The starting design is a 66-residue minibinder, modelled against a CYTH domain-containing protein from Legionellaceae.

Starting design: MTDEELREIAEEMLERFRRRARPGSVLVFFTHLDSDEEADKVLEILGEDAEVSKKGDYYQFRLRKE

Target: MNQRLVWNFEFTPITTAFPAEILVKKKSEKIKWEIRFFWPDDKTIVMNTLDNSLLDLANYHQKHREDHYYLLPGSNYNIKRRDHELLYKPLLKQSDQALGFDAKINIDSLGVDGKKTNPHAPIVQEIVQRIAHEGMEVYVRKEAFIYKFPTQPTIKLELARLEVHNQVYLSACIEGKARELVENIAEHLLGKHVSCEYVTFLKNILHL

This is the structural model for those sequences.
């Protein structure tokens, strides 16, 4: 295989319009919903297309990121260090398909001024103790392209190439602040594929 | 990269396109090439109906299956 062919996608027959259900305006929620998918790097990923703008890389924003995840036995808390900040991503809700997360918490800054009432403070204390004792640190390097759907609120598609423990994986994520939009878009683009939560994926590929 | 190496990249794209793409679909390939000149050479081998876009250090080639 030629190593210069980094990603391979197949977009199925193109329609000229977004489905009506995707175009419905939804109230922006406080919670950010996401649905994620992962593949080995030798896959050609088949996606249904919603319109021609998905095809052109010029319509995507490029992002590069390096994260150190901390994996804990018996729980799937999403904890990572990025740009020297230790971040916890609280899971608040889930549906059959999607996970709904609260705003990320900088664990290092929580204890001083948020004393009174951060509702996640007890879990943060648990995390701090468990990371020191039983956390497994995992380095993830990500190259990503982000497409913004013309929905309200904006829903994003992230296409990413992940390097983890000298192996390469491909991923897609549909995310945004409206559960129904996230689920409808994910079903239309990637409904043939099985979703997987990020921390679960990392544990699986590392055999934890 | 040599002209032979660029030909090998383009020929792999064409092989995948001929074998795997369904009628009406678009195959999309992301590559790391060293210059626009190299991308032009790949595009020439792919043919008149192929398209290319660049973003950052990636070149994206698109082949539409009729």
């Amino acid at each position: 295989m030629n190593q210069r062919l980094v990603w391979n996608f197949e977009f199925t027959p193109i329609t000229t319009a977004f489905p009506a259900e995707i175009l419905v305006k939804k109230k922006s929620e406080k919670i950010k919903w996401e649905i994620r998918f992962f593949w080995p790097d030798d896959k050609t990923i088949v996606m249904n297309t919603l319109d021609n703008s998905l095809l052109d890389l010029a319509n995507y924003h490029q992002k590069h990121r390096e994260d150190h995840y901390y994996l804990l036995p018996g729980s799937n808390y999403n904890i990572k260090r990025r740009d020297h900040e230790l971040l916890y991503k609280p899971l608040l809700k889930q549906s059959d398909q999607a996970l709904g997360f609260d705003a990320k918490i900088n664990i290092d800054s929580l204890g001083v001024d948020g004393k009174k009432t951060n509702p996640h403070a007890p879990i943060v204390q648990e995390i701090v103790q468990r990371i020191a004792h039983e956390g497994m640190e995992v380095y993830v390097r990500k190259e990503a392209f982000i497409y913004k759907f013309p929905t309200q609120p904006t829903i994003k598609l992230e296409l990413a190439r992940l390097e983890v423990h000298n192996q390469v994986y491909l991923s897609a994520c549909i995310e945004g602040k409206a559960r129904e939009l996230v689920e409808n878009i994910a079903e239309h683009l990637l409904g043939k594929h099985v979703s997987c939560e990020y921390v679960t994926f990392l544990k699986n590929i590392l055999h934890l | 990269m040599t002209d032979e190496e660029l030909r090998e990249i383009a020929e792999e794209m064409l092989e995948r396109f001929r074998r795997r793409a369904r009628p009406g679909s678009v195959l999309v390939f992301f590559t790391h090439l060293d210059s626009d000149e190299e991308a032009d050479k790949v595009l020439e081998i792919l043919g008149e109906d192929a398209e290319v876009s660049k973003k950052g250090d990636y070149y994206q080639f698109r082949l539409r299956k009729e």

The binder's first strand pairs with a target strand, with V26, V28 and F30 making backbone hydrogen bonds along target V6 to F11. Its first helix lies against target R4, L5 and N8, while its second and third strands meet the region from target L55 to Y60, along with E143 and F145. All structures and outcomes here are computed, with nothing measured in an assay.

## Candidate 1: P23K

Problem: What happens when lysine replaces proline in a binder loop?

Solution: Predicted affinity holds about level, and the parent sequence stays. Both residues only graze target P13, so the side chain probably has little to contribute.

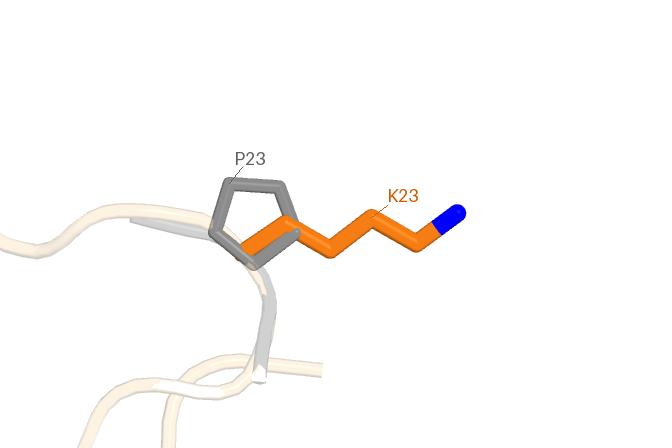
P23K, with the old side chain gray and the new one orange; target residues, blue when drawn, are too distant to appear. Here and below, any dashes link polar atoms that lie close in one sampled model; the text follows the consensus of the predictions, so the two can differ.

## Candidate 2: R16I

Problem: How does isoleucine compare with arginine in the binder's first helix?

Solution: It scores about the same and is not kept. Arginine hydrogen-bonds to target N8, whereas isoleucine merely brushes target M1, L5, N8 and T44. That bond seems dispensable here, or is offset by binder E12 meeting target M1.

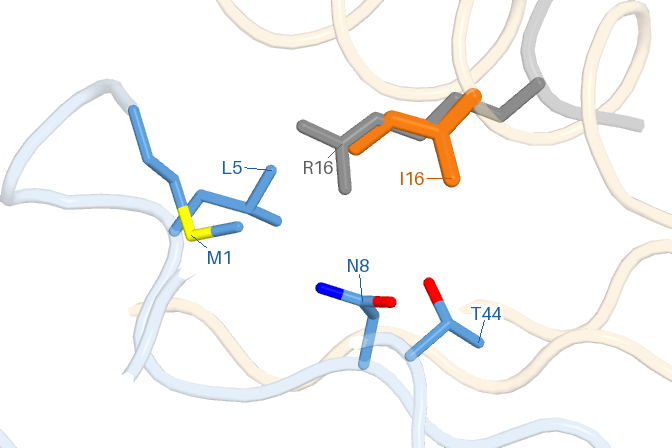
R16I with target M1, L5, N8 and T44.

## Candidate 3: K55N

Problem: What follows from exchanging lysine for asparagine in the binder's second strand?

Solution: Predicted affinity rises, and K55N enters the parent sequence. Lysine lies against target L57, A58 and F145 and hydrogen-bonds to the Y60 backbone. Asparagine gives up target A58 and F145 but bonds to the backbones of both L57 and Y60, suggesting that a short amide suits this loop. The binder helix also shifts its contacts toward target V6, which M13 now touches and whose backbone R16 hydrogen-bonds.

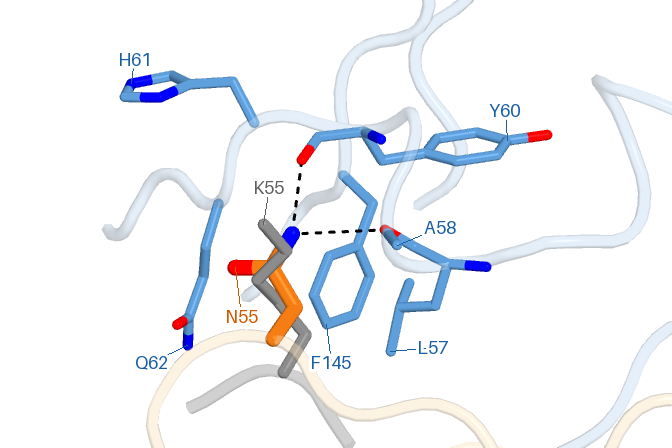
K55N with target L57, A58, Y60 and F145.

## Candidate 4: F30M

Problem: How does flexible methionine fare in place of phenylalanine on the binder's first strand?

Solution: It scores below the parent sequence and is dropped. Strand pairing and contact with target W7 and L57 survive, but the side chain loses target F9 and F145. The phenyl ring probably fits this hydrophobic patch better.

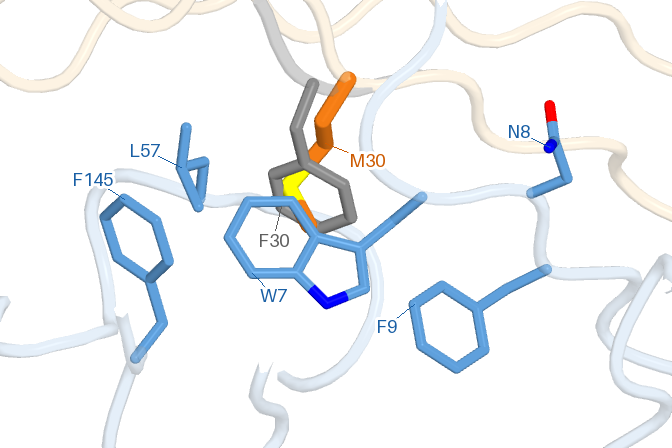
F30M with target W7, F9, L57 and F145.

## Candidate 5: N55R

Problem: What does arginine do at binder position 55?

Solution: The modelled interaction gets weaker, so N55 stays. Like the original lysine, arginine reaches target F145 and bonds to the Y60 backbone, but lacks the bond to the L57 backbone. Both long, positive side chains appear less suited to this loop than asparagine.

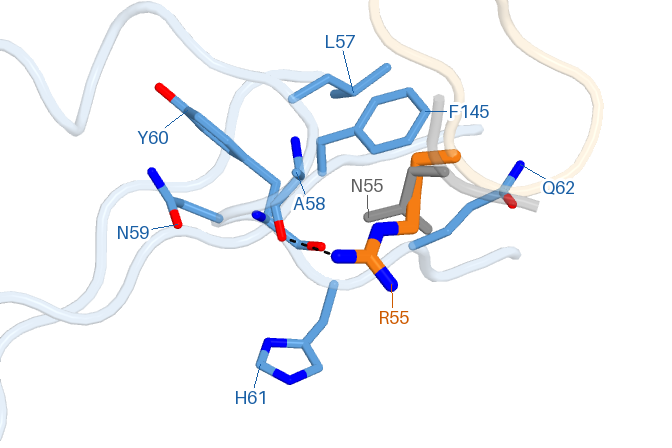
N55R with target L57 to Q62 and F145.

## Candidate 6: L27R

Problem: What is the effect of replacing leucine with positively charged arginine on the binder's first strand?

Solution: Predicted affinity falls sharply, and the change is discarded. Leucine rests against target E10; arginine adds a salt bridge to it and a hydrogen bond to target N8. Those gains do not explain the fall. Binder M13 and R16 lose their contacts with target V6, which may contribute.

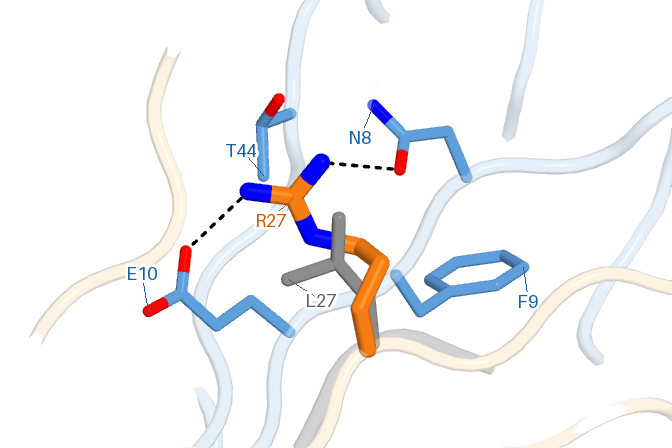
L27R with target N8, F9, E10 and T44.

## Candidate 7: R16W

Problem: How does tryptophan fare at position 16 of the binder helix?

Solution: This candidate is predicted to bind worse, and R16 remains. Tryptophan touches target M1, N8, D42 and T44 but forfeits arginine's hydrogen bonds to target N8 and the V6 backbone. Since isoleucine is tolerated in the earlier parent sequence, bulk may be the trouble: binder M13 and F29 also lose target V6, and binder F30 loses target F9.

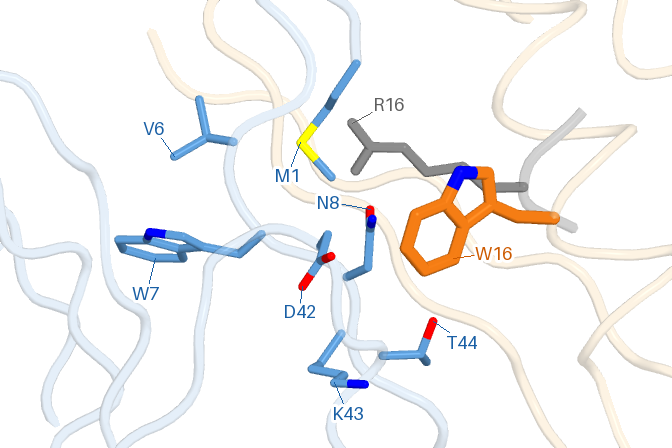
R16W with target M1, V6, N8, D42 and T44.

## Candidate 8: S53R

Problem: What happens when serine becomes arginine in the binder's second strand?

Solution: The candidate scores far below the parent sequence and is set aside. Serine hydrogen-bonds to target D56. Arginine could in principle pair with that acid, yet it only skims target L57, perhaps because it is too long for the spacing.

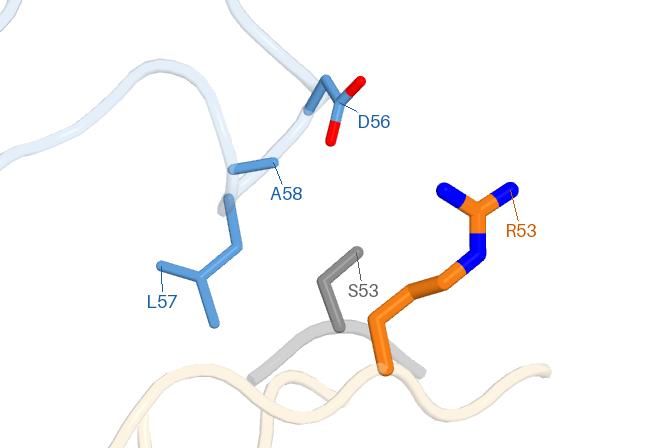
S53R with target D56, L57 and A58.

## Candidate 9: S25H

Problem: How does histidine compare with serine early in the binder's first strand?

Solution: The modelled interaction gets stronger, and S25H is carried forward. Histidine preserves serine's hydrogen bond to target E10 while extending its contact to target F11, T12 and P13. The ring plausibly helps by covering more surface without sacrificing the polar bond, although binder F30 loses touch with target F9.

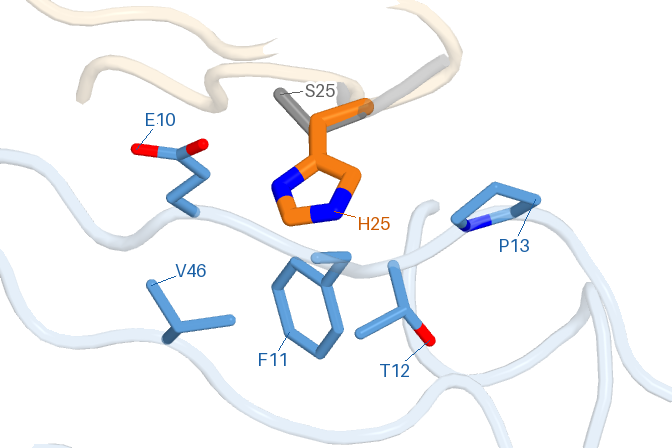
S25H with target E10, F11, T12 and P13.

## Candidate 10: Y59L

Problem: What comes of swapping tyrosine for leucine in the binder's third strand?

Solution: The change is computed to be unfavorable, so Y59 stays. Either residue makes only glancing contact with target L57, which leaves the result unexplained.

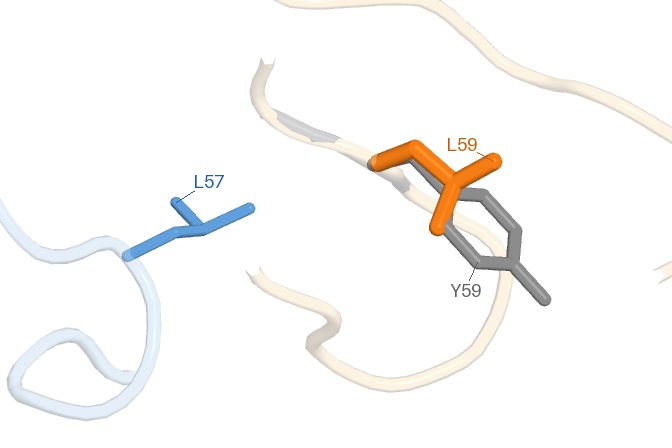
Y59L with target L57.

## Candidate 11: I9Y

Problem: What does tyrosine do in place of isoleucine in the binder's first helix?

Solution: Predicted affinity falls steeply, and I9 is retained. Both side chains lie against target V6, but binder R16 loses its bond to that residue's backbone. The larger ring may disturb the helix's seating, though the contacts hardly account for so large a drop.

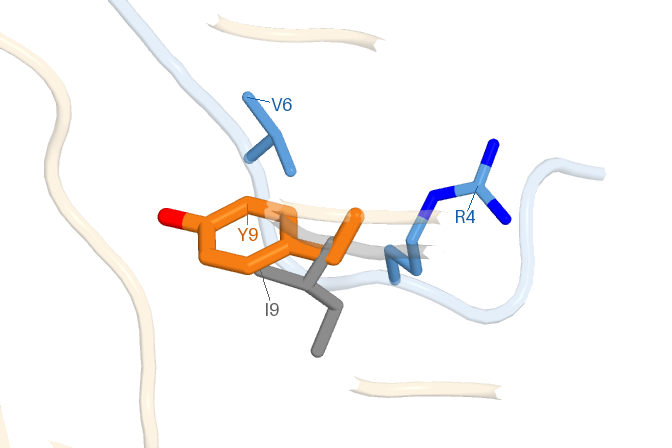
I9Y with target R4 and V6.

## Candidate 12: L27M

Problem: How does methionine fare at position 27 of the binder's first strand?

Solution: It scores above the parent sequence and is adopted. Methionine keeps leucine's contact with target E10 and also reaches target N8, while binder I9 loses target V6. Arginine reaches the same pair yet scores poorly, so the benefit may lie in spanning them with a flexible, uncharged chain.

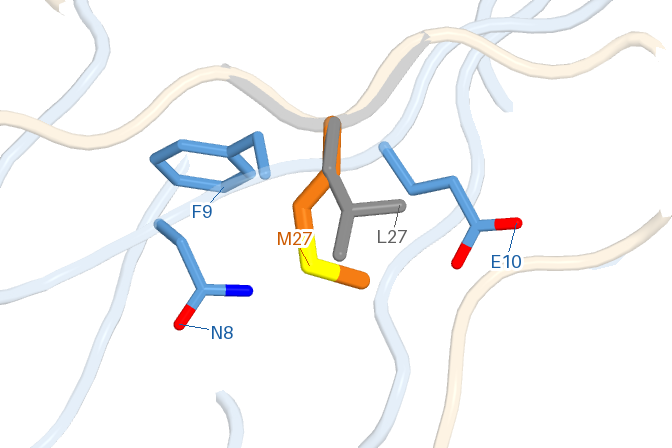
L27M with target N8, F9 and E10.

## Candidate 13: A21H

Problem: What follows when histidine replaces alanine in the loop after the binder's first helix?

Solution: The modelled interaction weakens, and A21 stays. Alanine lightly touches target E10, whereas histidine finds no lasting partner. Binder R20 gains a salt bridge to target E10 and contact with T44, but binder R22 loses its backbone hydrogen bond to target E10, apparently a poor trade.

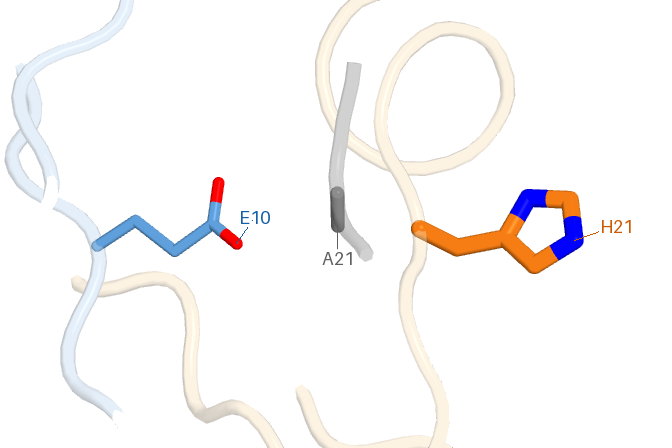
A21H with target E10.

## Candidate 14: F30R

Problem: What is the effect of arginine at binder position 30?

Solution: The candidate is predicted to bind far worse and is rejected. Phenylalanine sits among target W7, L57 and F145; with arginine, the binder cannot be placed reliably, so no new contacts can be read. A charge in this hydrophobic patch is a likely cause.

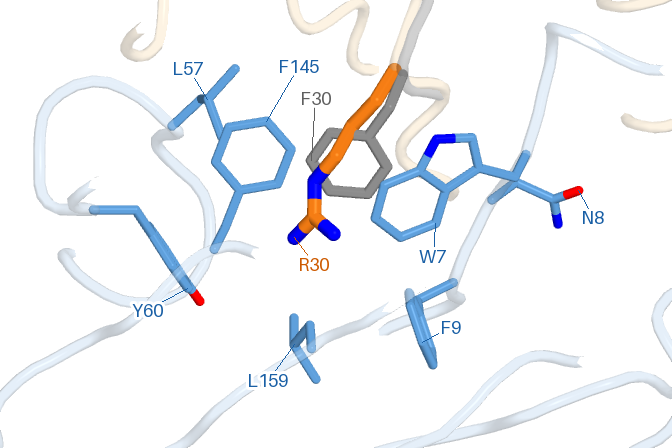
F30R laid onto the parent sequence's pose, with target W7, F9, L57 and F145.

## Candidate 15: F30W

Problem: How does a larger aromatic, tryptophan, fare at the same position?

Solution: It is computed to be unfavorable, and F30 remains. Tryptophan keeps phenylalanine's partners and adds target F9 and L159. However, binder M13 loses target V6, binder R16 loses its bond to that residue's backbone, and binder M27 loses target N8. Accommodating the ring may cost the neighbouring interface more than it gains.

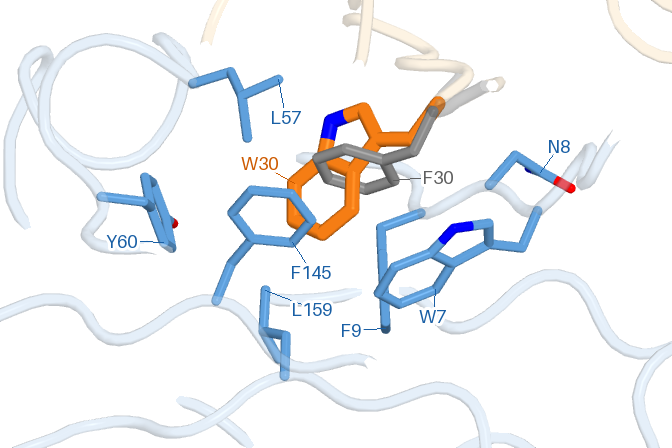
F30W with target W7, F9, L57, F145 and L159.

## What the target wants

The best design carries S25H, L27M and K55N, and scores far above the start, with a confidently predicted interface.

Final design: MTDEELREIAEEMLERFRRRARPGHVMVFFTHLDSDEEADKVLEILGEDAEVSKNGDYYQFRLRKE

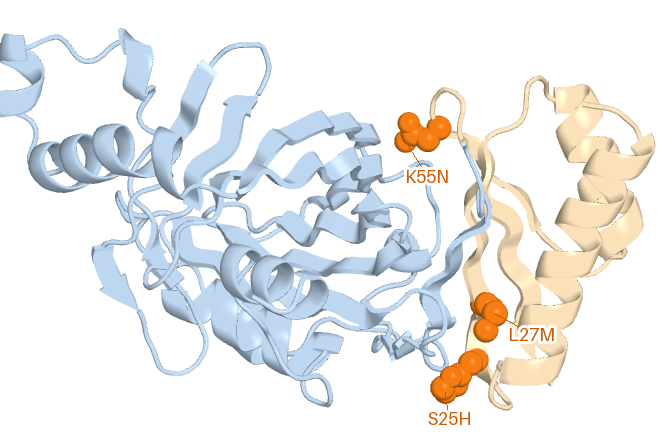
The final complex, with the target pale blue, the binder pale orange and the changed side chains as orange spheres.

The predictions favor a binder strand that pairs through V26, V28 and F30 with target F11, F9 and W7. Along it, they prefer histidine at 25 to bond target E10 and cover its neighbours, uncharged methionine at 27 across target N8 and E10, and phenylalanine at 30 against target W7, L57 and F145.

Beside this strand they favor short polar side chains: serine at 53 for target D56, and asparagine at 55 for the target L57 and Y60 backbones. Binder Y58, Q60 and R62 also line the interface but are untested.

The predictions argue against arginine at binder positions 27, 30, 53 and 55, large rings at 9 and 16, methionine or tryptophan at 30, histidine at 21 and leucine at 59. Overall, they favor side chains that fit the local spacing over added bulk or an opposite charge alone.